# Nanobody designs against a cyclophilin TM1367-like protein

The target is a cyclophilin TM1367-like domain-containing protein from the TACK group.

Target sequence: MPYRVELEFSGGVRAVCVLGDVDELEKLVEKSPFKSEANRWGEEIYFELPVKLGLKGERTLMEVGEVAYWPEGNSLCLFFGPTPMSKGDKPVAYSDVKPLGRVVEGLEKLGKVKDGEEITIRVMKT

Starting nanobody, numbered sequentially along the chain: QVQLQESGGGLVQAGGSLRLSCAASGSISSSAAMGWYRQAPGKQREFVAISKRKDTFYAGSVKGRFTISRDNAKNTVYLQMNSLEPEDTAVYYCNVQQSSKQYWGQGTQVTVSA

Computed backbone of the complex, before any changes:
Amino acid sequence: MPYRVELEFSGGVRAVCVLGDVDELEKLVEKSPFKSEANRWGEEIYFELPVKLGLKGERTLMEVGEVAYWPEGNSLCLFFGPTPMSKGDKPVAYSDVKPLGRVVEGLEKLGKVKDGEEITIRVMKT
Amino acid sequence: QVQLQESGGGLVQAGGSLRLSCAASGSISSSAAMGWYRQAPGKQREFVAISKRKDTFYAGSVKGRFTISRDNAKNTVYLQMNSLEPEDTAVYYCNVQQSSKQYWGQGTQVTVSA
């Protein structure tokens, strides 16, 4: 069953992600709701998770709107444009990430999120 | 207003080392991103390394050879560059990102001879 992630950024931006049926995501449901801090890295936002998922990274080349788990930083990553690793228009992760799903609401507003904003995260099984 | 001053550039033979420093004046948060970009003649400026909170990031071409470090008490970021190659020749720019603003230094030249 897929998972829904709702993000409320302290600056007023709201986003919604839909993630695939990955068993390890239940660990986030058990911790929901939780808070974290937004990190900007070009046109990517990442934030640390309260628990390790144990998933391995698979690739670095991403599409705009993808959501992935970054094992090296134990973070959820939202890609909405080029990162410092990008050579073109597509996002490139710093190191291998596990693709999990996509941003389905609020993608066009993520560029307004400032580094250091508090995030309230709600994760639920759908 | 943040002002940045790079130092430590110069001429070095391939295989050599240099240490770059960038001192920031003004108010800098300990959570601000501080780092380095570089630009070779006729090329676009490219990411080299960034220190951000507890994380460090490196471009693939320098990973394992360059080390970024930071002294928050002095508002200074360092780039230790080892195993230098001619392809590392560029002007190196200090960058600070704070509160959605970017600040750039004037650059320091690094030249690596064969």
């Amino acid at each position: 069953m897929p998972y829904r992630v709702e993000l409320e950024f302290s600056g007023g931006v709201r986003a919604v992600c839909v993630l695939g049926d990955v068993d390890e995501l239940e660990k986030l449901v058990e911790k929901s709701p939780f808070k974290s801090e937004a990190n900007r890295w070009g046109e990517e936002i990442y934030f640390e998770l309260p628990v390790k998922l144990g998933l391995k990274g698979e690739r670095t080349l991403m599409e705009v709107g993808e959501v992935a788990y970054w094992p090296e930083g134990n973070s959820l990553c939202l890609f909405f444009g080029p990162t410092p690793m990008s050579k073109g228009d597509k996002p490139v992760a710093y190191s291998d990430v596990k693709p999990l799903g996509r941003v389905v609401e609020g993608l066009e507003k993520l560029g307004k999120v400032k580094d250091g904003e508090e995030i309230t995260i709600r994760v639920m099984k759908t | 207003q943040v002002q940045l001053q790079e130092s430590g550039g110069g001429l070095v033979q391939a295989g050599g080392s240099l240490r770059l420093s960038c001192a920031a004046s003004g108010s800098i948060s300990s959570s601000a991103a501080m780092g380095w970009y570089r630009q070779a003649p006729g090329k676009q400026r490219e990411f080299v390394a960034i220190s951000k909170r507890k994380d460090t990031f490196y471009a693939g071409s320098v990973k394992g050879r360059f080390t970024i470090s930071r002294d928050n008490a002095k508002n200074t970021v360092y780039l230790q560059m080892n195993s230098l190659e001619p392809e590392d020749t560029a002007v190196y720019y200090c960058n600070v990102q704070q509160s959605s603003k970017q600040y750039w230094g004037q650059g320091t030249q690094v030249t690596v001879s064969a």

All structures and binding effects described here are computed predictions, not measurements.

## Design 1: S100G

What follows from replacing the binder's CDR3 serine 100 with glycine?

Prediction: The expected effect is neutral. Glycine removes a hydroxyl and frees the backbone, but neither this design nor the start has a reliable placement on the target. The start remains the current lead.

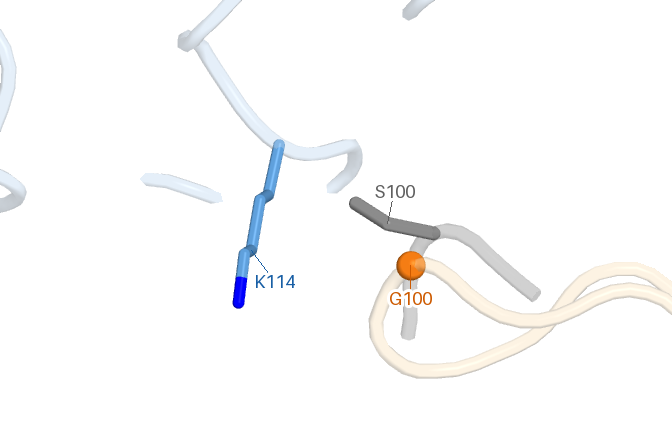
S100G near target K114, with the old side chain gray, the new one orange and target residues blue. Only one of the repeated predictions is pictured each time, with dashes for its possible hydrogen bonds; some don't hold up in repeat predictions, and the text doesn't count them.

## Design 2: D55Q

How does the binder fare with glutamine for aspartate at CDR2 position 55?

Prediction: Binding is predicted to stay about the same. The side chain loses its charge and remains polar, while the binding mode stays uncertain. The swap is not kept.

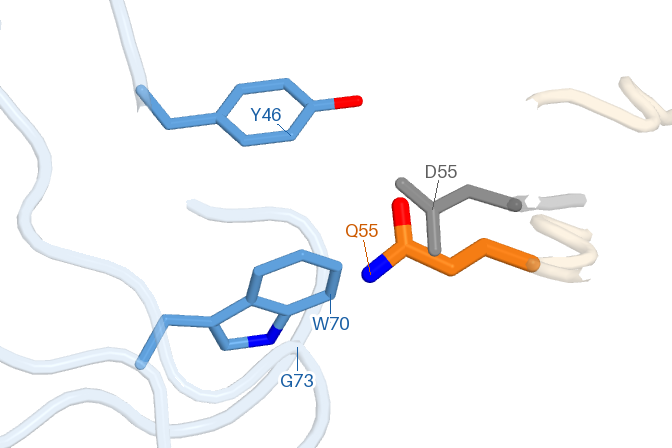
D55Q with target Y46, W70 and G73.

## Design 3: F57W

What does tryptophan do in place of the binder's CDR2 phenylalanine 57?

Prediction: It is expected to hurt. The larger ring system needs more room, but without a dependable model of either complex, no particular clash can be blamed. F57 stays.

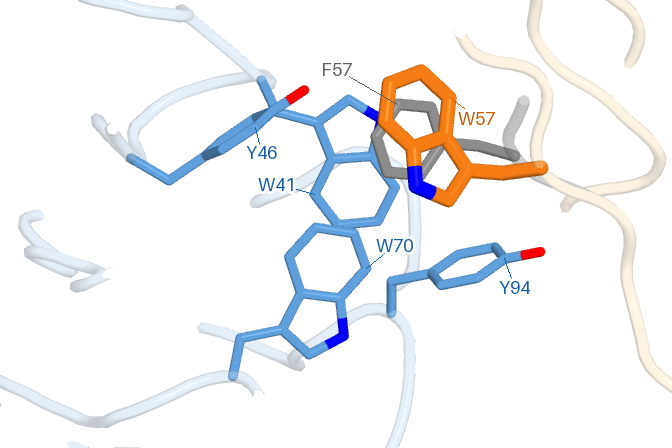
F57W with target W41, Y46, W70 and Y94.

## Design 4: K52M

What happens when the binder's CDR2 lysine 52 becomes methionine?

Prediction: The predicted effect is negative. Methionine keeps a long, flexible chain without the charged amine. That amine may matter, though the docking is too uncertain to identify a partner. K52 is retained.

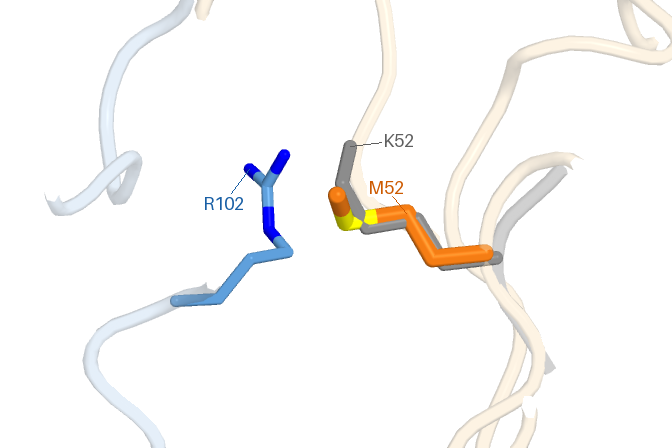
K52M near target R102, with the old binder overlaid on the new pose.

## Design 5: I50V/D55E

What comes of shortening binder residue 50 and lengthening the acid at 55, both in CDR2?

Prediction: The pair is predicted to weaken binding. Each swap changes the side chain by a single carbon, and the unresolved pose gives no way to assign the loss to either. Both are dropped.

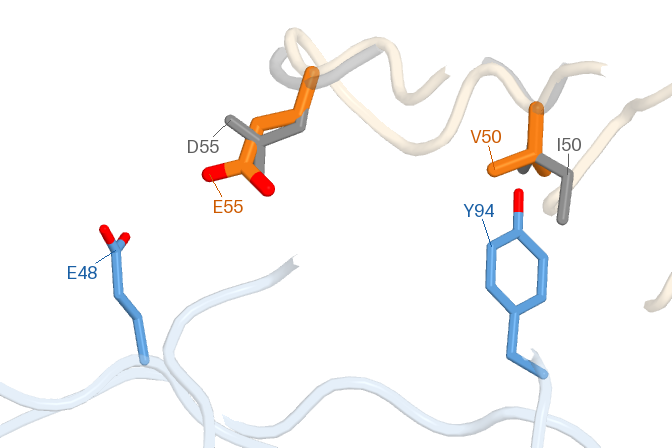
I50V/D55E near target E48 and Y94, with the old binder overlaid on the new pose.

## Design 6: R53Y

How does tyrosine compare with arginine at the binder's CDR2 position 53?

Prediction: Tyrosine is expected to hurt. It can still hydrogen-bond, but it trades a flexible, positive side chain for a neutral ring. No trustworthy contacts are available to explain the result, and R53 stays.

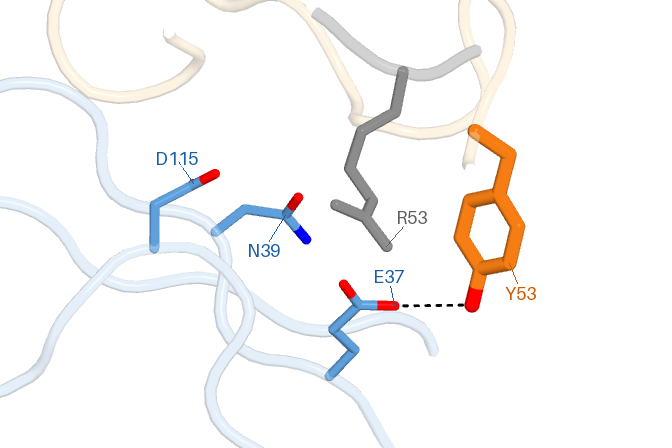
R53Y with target E37, N39 and D115.

## Design 7: K54I

What is the effect of isoleucine at the binder's CDR2 lysine 54?

Prediction: The swap is predicted to weaken binding. A branched hydrocarbon replaces a positive charge, which hints that charge is useful in this loop, although the placement remains unsettled. The current lead keeps K54.

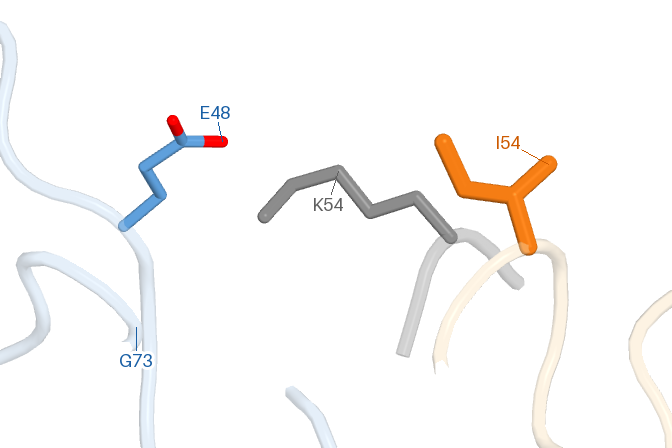
K54I with target E48 and G73.

## Design 8: S31N

What does asparagine bring to the binder's CDR1 position 31?

Prediction: Little change is expected. One small polar residue replaces another, and the nanobody still finds no well-defined site. The start remains the current lead.

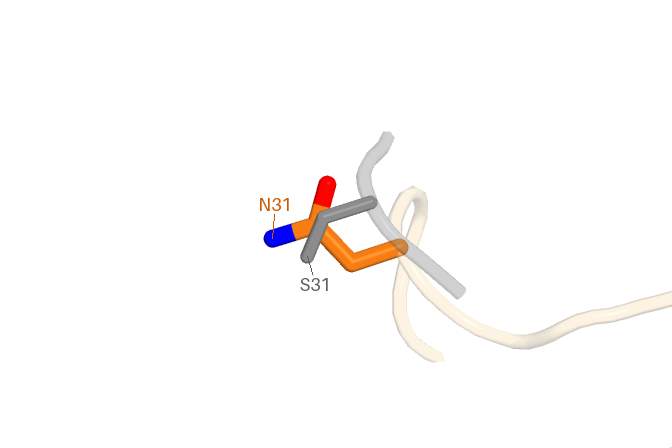
S31N, with no target residue close enough to be drawn.

## Design 9: R53F

How does phenylalanine fare at the binder's CDR2 position 53?

Prediction: The predicted effect is negative. The pose is again uncertain, but rings with and without a hydroxyl have now both fallen short, suggesting that losing arginine is the shared problem. The swap is discarded.

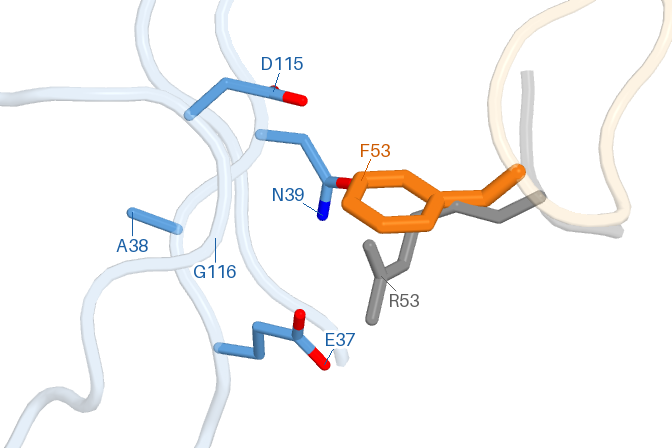
R53F with target E37, N39 and D115.

## Design 10: S100N

What happens with asparagine at the binder's CDR3 position 100?

Prediction: It is predicted to strengthen binding. A credible pose now appears, in which N100 hydrogen-bonds to the backbone of target G111 and V113, where a helix gives way to a loop, and rests against target K114.

An amide reaches farther than serine's hydroxyl and can both donate and accept hydrogen bonds. It plausibly supplies an anchor that neither serine nor glycine can. This design becomes the current lead.

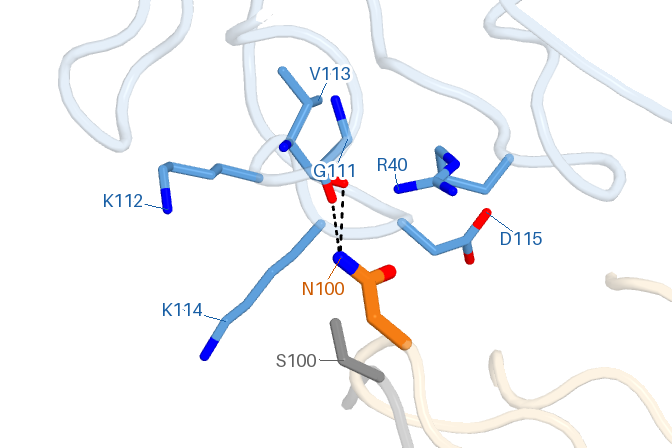
S100N with target R40, G111, V113 and K114.

## Design 11: R53S

With N100 in place, what does serine do at the binder's CDR2 position 53?

Prediction: It is expected to hurt badly. In the current lead, R53 forms salt bridges with target E37 and D115 and a hydrogen bond to target N39. With serine, the complex is no longer reliably placed.

Serine has neither the reach nor the charge for these acids. A need for positive charge would also account for the tyrosine and phenylalanine results. R53 stays.

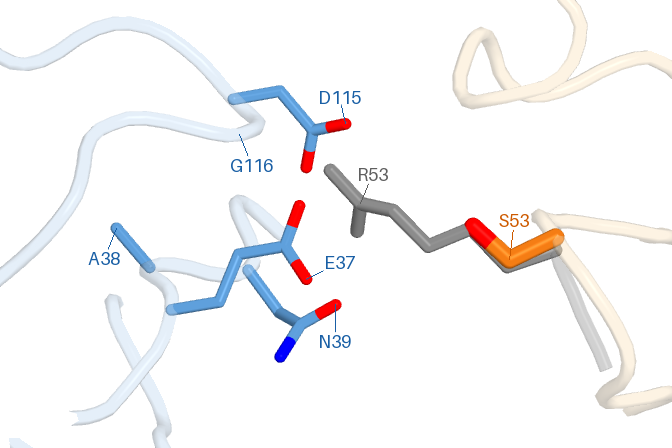
R53S with target E37, N39 and D115, the variant overlaid on the earlier design's pose.

## Design 12: S99D

What follows from an aspartate at the binder's CDR3 position 99?

Prediction: The predicted effect is positive. Neither serine nor aspartate makes a persistent target contact here, but CDR2 gains interactions. Binder K52 hydrogen-bonds to the backbone of target R40, while binder D55 hydrogen-bonds to target Y46 and binder F57 lies against it.

The benefit therefore seems indirect, perhaps through loop shape or overall charge. D99 joins the current lead.

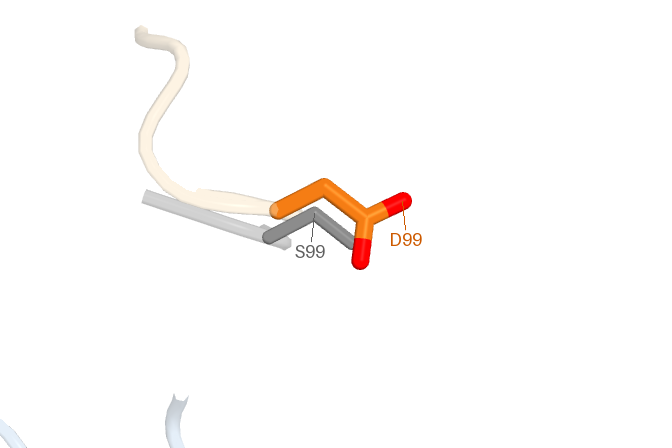
S99D, with no target residue near enough to show.

## Design 13: D55V

How does valine compare with aspartate at the binder's CDR2 position 55?

Prediction: Valine is predicted to weaken binding. D55 hydrogen-bonds to Y46 on a target strand, whereas valine has no polar side-chain group and makes no lasting contact.

The position probably prefers a hydrogen-bonding residue. That fits the neutral glutamine result, although that swap was made before a pose was established. D55 is kept.

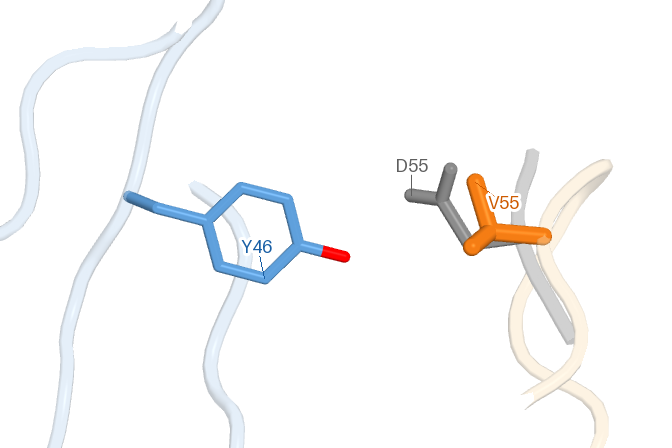
D55V with target Y46.

## Design 14: Q97D

What does aspartate do in place of the binder's CDR3 glutamine 97?

Prediction: It is expected to help. Neither residue touches the target consistently, so the contacts do not explain the gain. Like S99D, the swap makes CDR3 more acidic, which may suit the nearby basic target residues R40 and K114. This design is now the current lead.

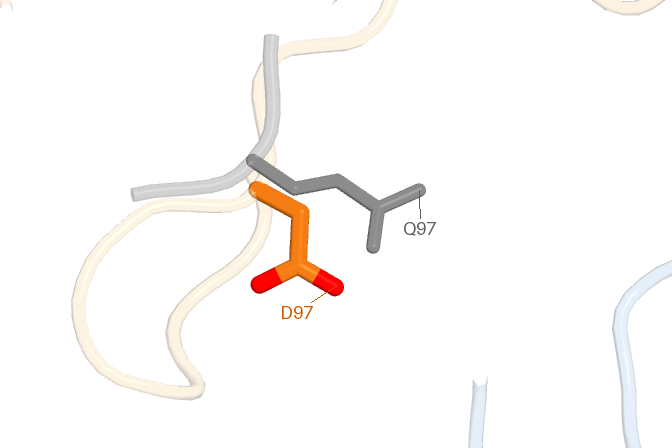
Q97D, with no target residue within drawing range.

## Design 15: F57Y

What is the effect of adding a hydroxyl to the binder's CDR2 phenylalanine 57?

Prediction: The predicted effect is strongly negative. F57 nestles among target W41, Y46, W70 and Y94, and with tyrosine the pose becomes unreliable.

This aromatic cluster may have no room or hydrogen-bond partner for the hydroxyl. Tryptophan also adds bulk and a polar group, so both results point to a close fit around phenylalanine. F57 remains.

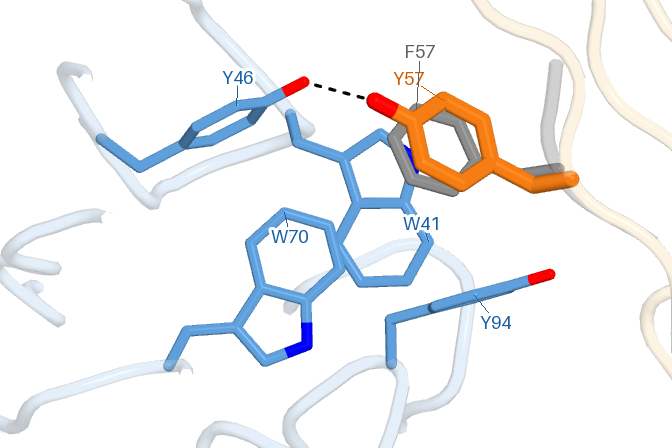
F57Y with target W41, Y46, W70 and Y94.

## Design 16: R53L/N100Y

What happens when the binder takes leucine at CDR2 position 53 and tyrosine at CDR3 position 100?

Prediction: Together they are predicted to weaken binding sharply. In the current lead, R53 engages target E37, N39 and D115, while N100 hydrogen-bonds to target R40 and the backbone of G111 and V113. The new design has no dependable pose.

Leucine cannot form salt bridges, and tyrosine is unlikely to reproduce a compact amide's geometry. Their shares of the loss cannot be separated, and neither is kept.

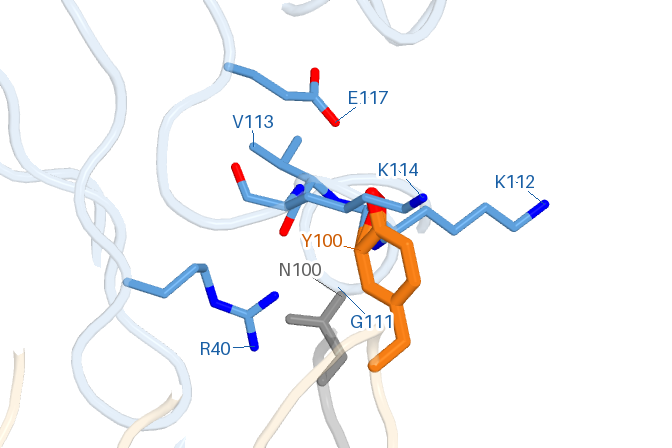
The N100Y swap with target R40, G111, V113 and K114.

## Design 17: S31I/K101E

How does the binder fare with isoleucine at CDR1 position 31 and glutamate at CDR3 position 101?

Prediction: The combination is expected to help. S31 only grazes D115 in a target loop, whereas the larger I31 sits against it. Position 101 has no sustained target contact before or after. Binder R53 loses its bonds to target N39 and D115, so these appear dispensable here.

Closer packing or a still more acidic CDR3 could be responsible, but neither swap is tested alone. Both enter the current lead.

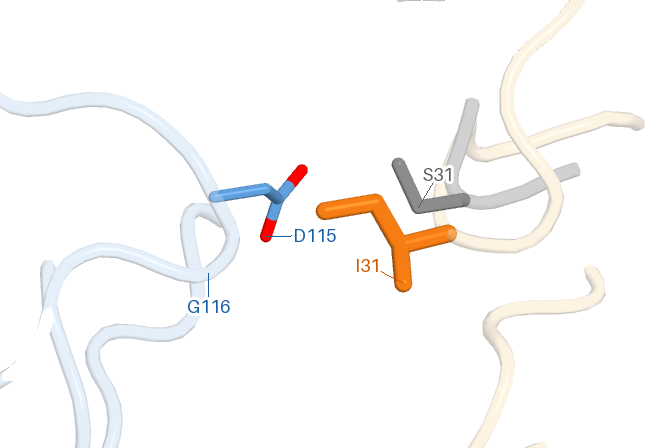
The S31I swap with target D115 and G116.

## Design 18: D99G/N100G

What comes of placing glycine at both binder positions 99 and 100 in CDR3?

Prediction: A large negative effect is predicted. D99, which by now leans on target K114, gives way to a glycine that only brushes it. G100 loses the hydrogen bonds to target R40, G111 and V113.

Elsewhere, binder R53 regains target N39, but the binder loses its E46 salt bridge to target K87, its K52 bond to target R40 and its D55 packing against target Y46. Missing side chains and a floppier loop may both contribute. The current lead is unchanged.

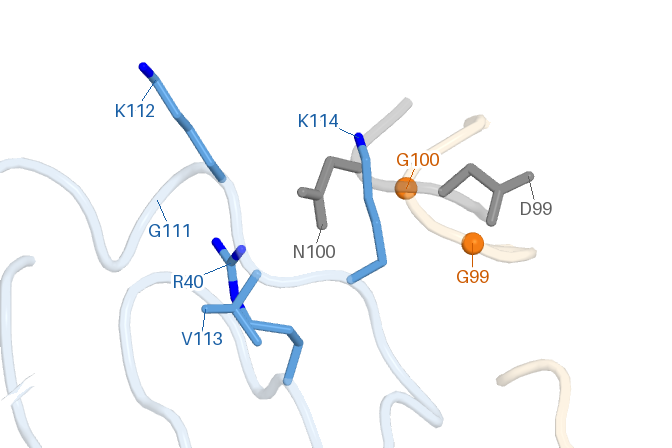
D99G/N100G with target R40, G111, V113 and K114.

## The final design

Design 17 is the best overall, carrying S31I/Q97D/S99D/S100N/K101E. It is predicted to bind far better than the start, with moderate confidence in the modelled interface.

Final sequence: QVQLQESGGGLVQAGGSLRLSCAASGSISSIAAMGWYRQAPGKQREFVAISKRKDTFYAGSVKGRFTISRDNAKNTVYLQMNSLEPEDTAVYYCNVDQDNEQYWGQGTQVTVSA

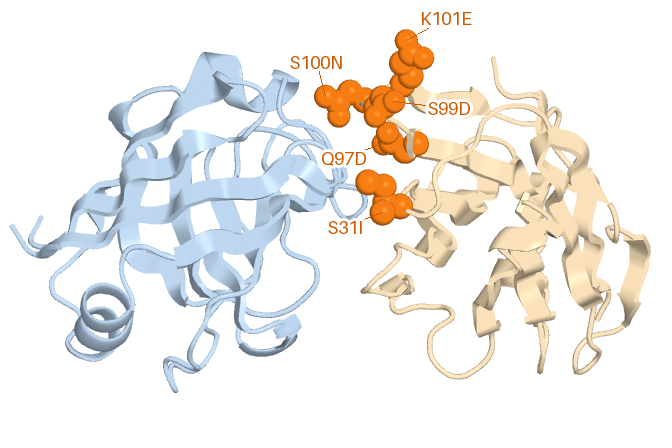
The final complex, with the target pale blue, the binder pale orange and side chains that differ from the start as orange spheres.

## What this target wants from a binder

The predictions favor phenylalanine at binder position 57, set among target W41, Y46, W70 and Y94, and asparagine at 100, bonded to target R40 and the backbone of G111 and V113.

They also favor a basic stretch in CDR2: binder R53 and K54 pair with target E37, while binder K52 reaches target D115 and the R40 backbone. Position 55 appears to want a hydrogen-bond partner for target Y46. In CDR3, aspartates at 97 and 99 are each expected to help, while the binder's I31 and E101 are supported only as a pair.

The model adds contacts that no swap tests alone. Binder F47 and I50 offer nonpolar surfaces to target P84, with F47 also meeting M85. Binder E46 pairs with target K87, and the backbone of binder Y58 bonds to target Y94.

The predictions argue against uncharged replacements at binder positions 52 to 54, valine at 55, larger or more polar rings at 57, and glycines at both 99 and 100.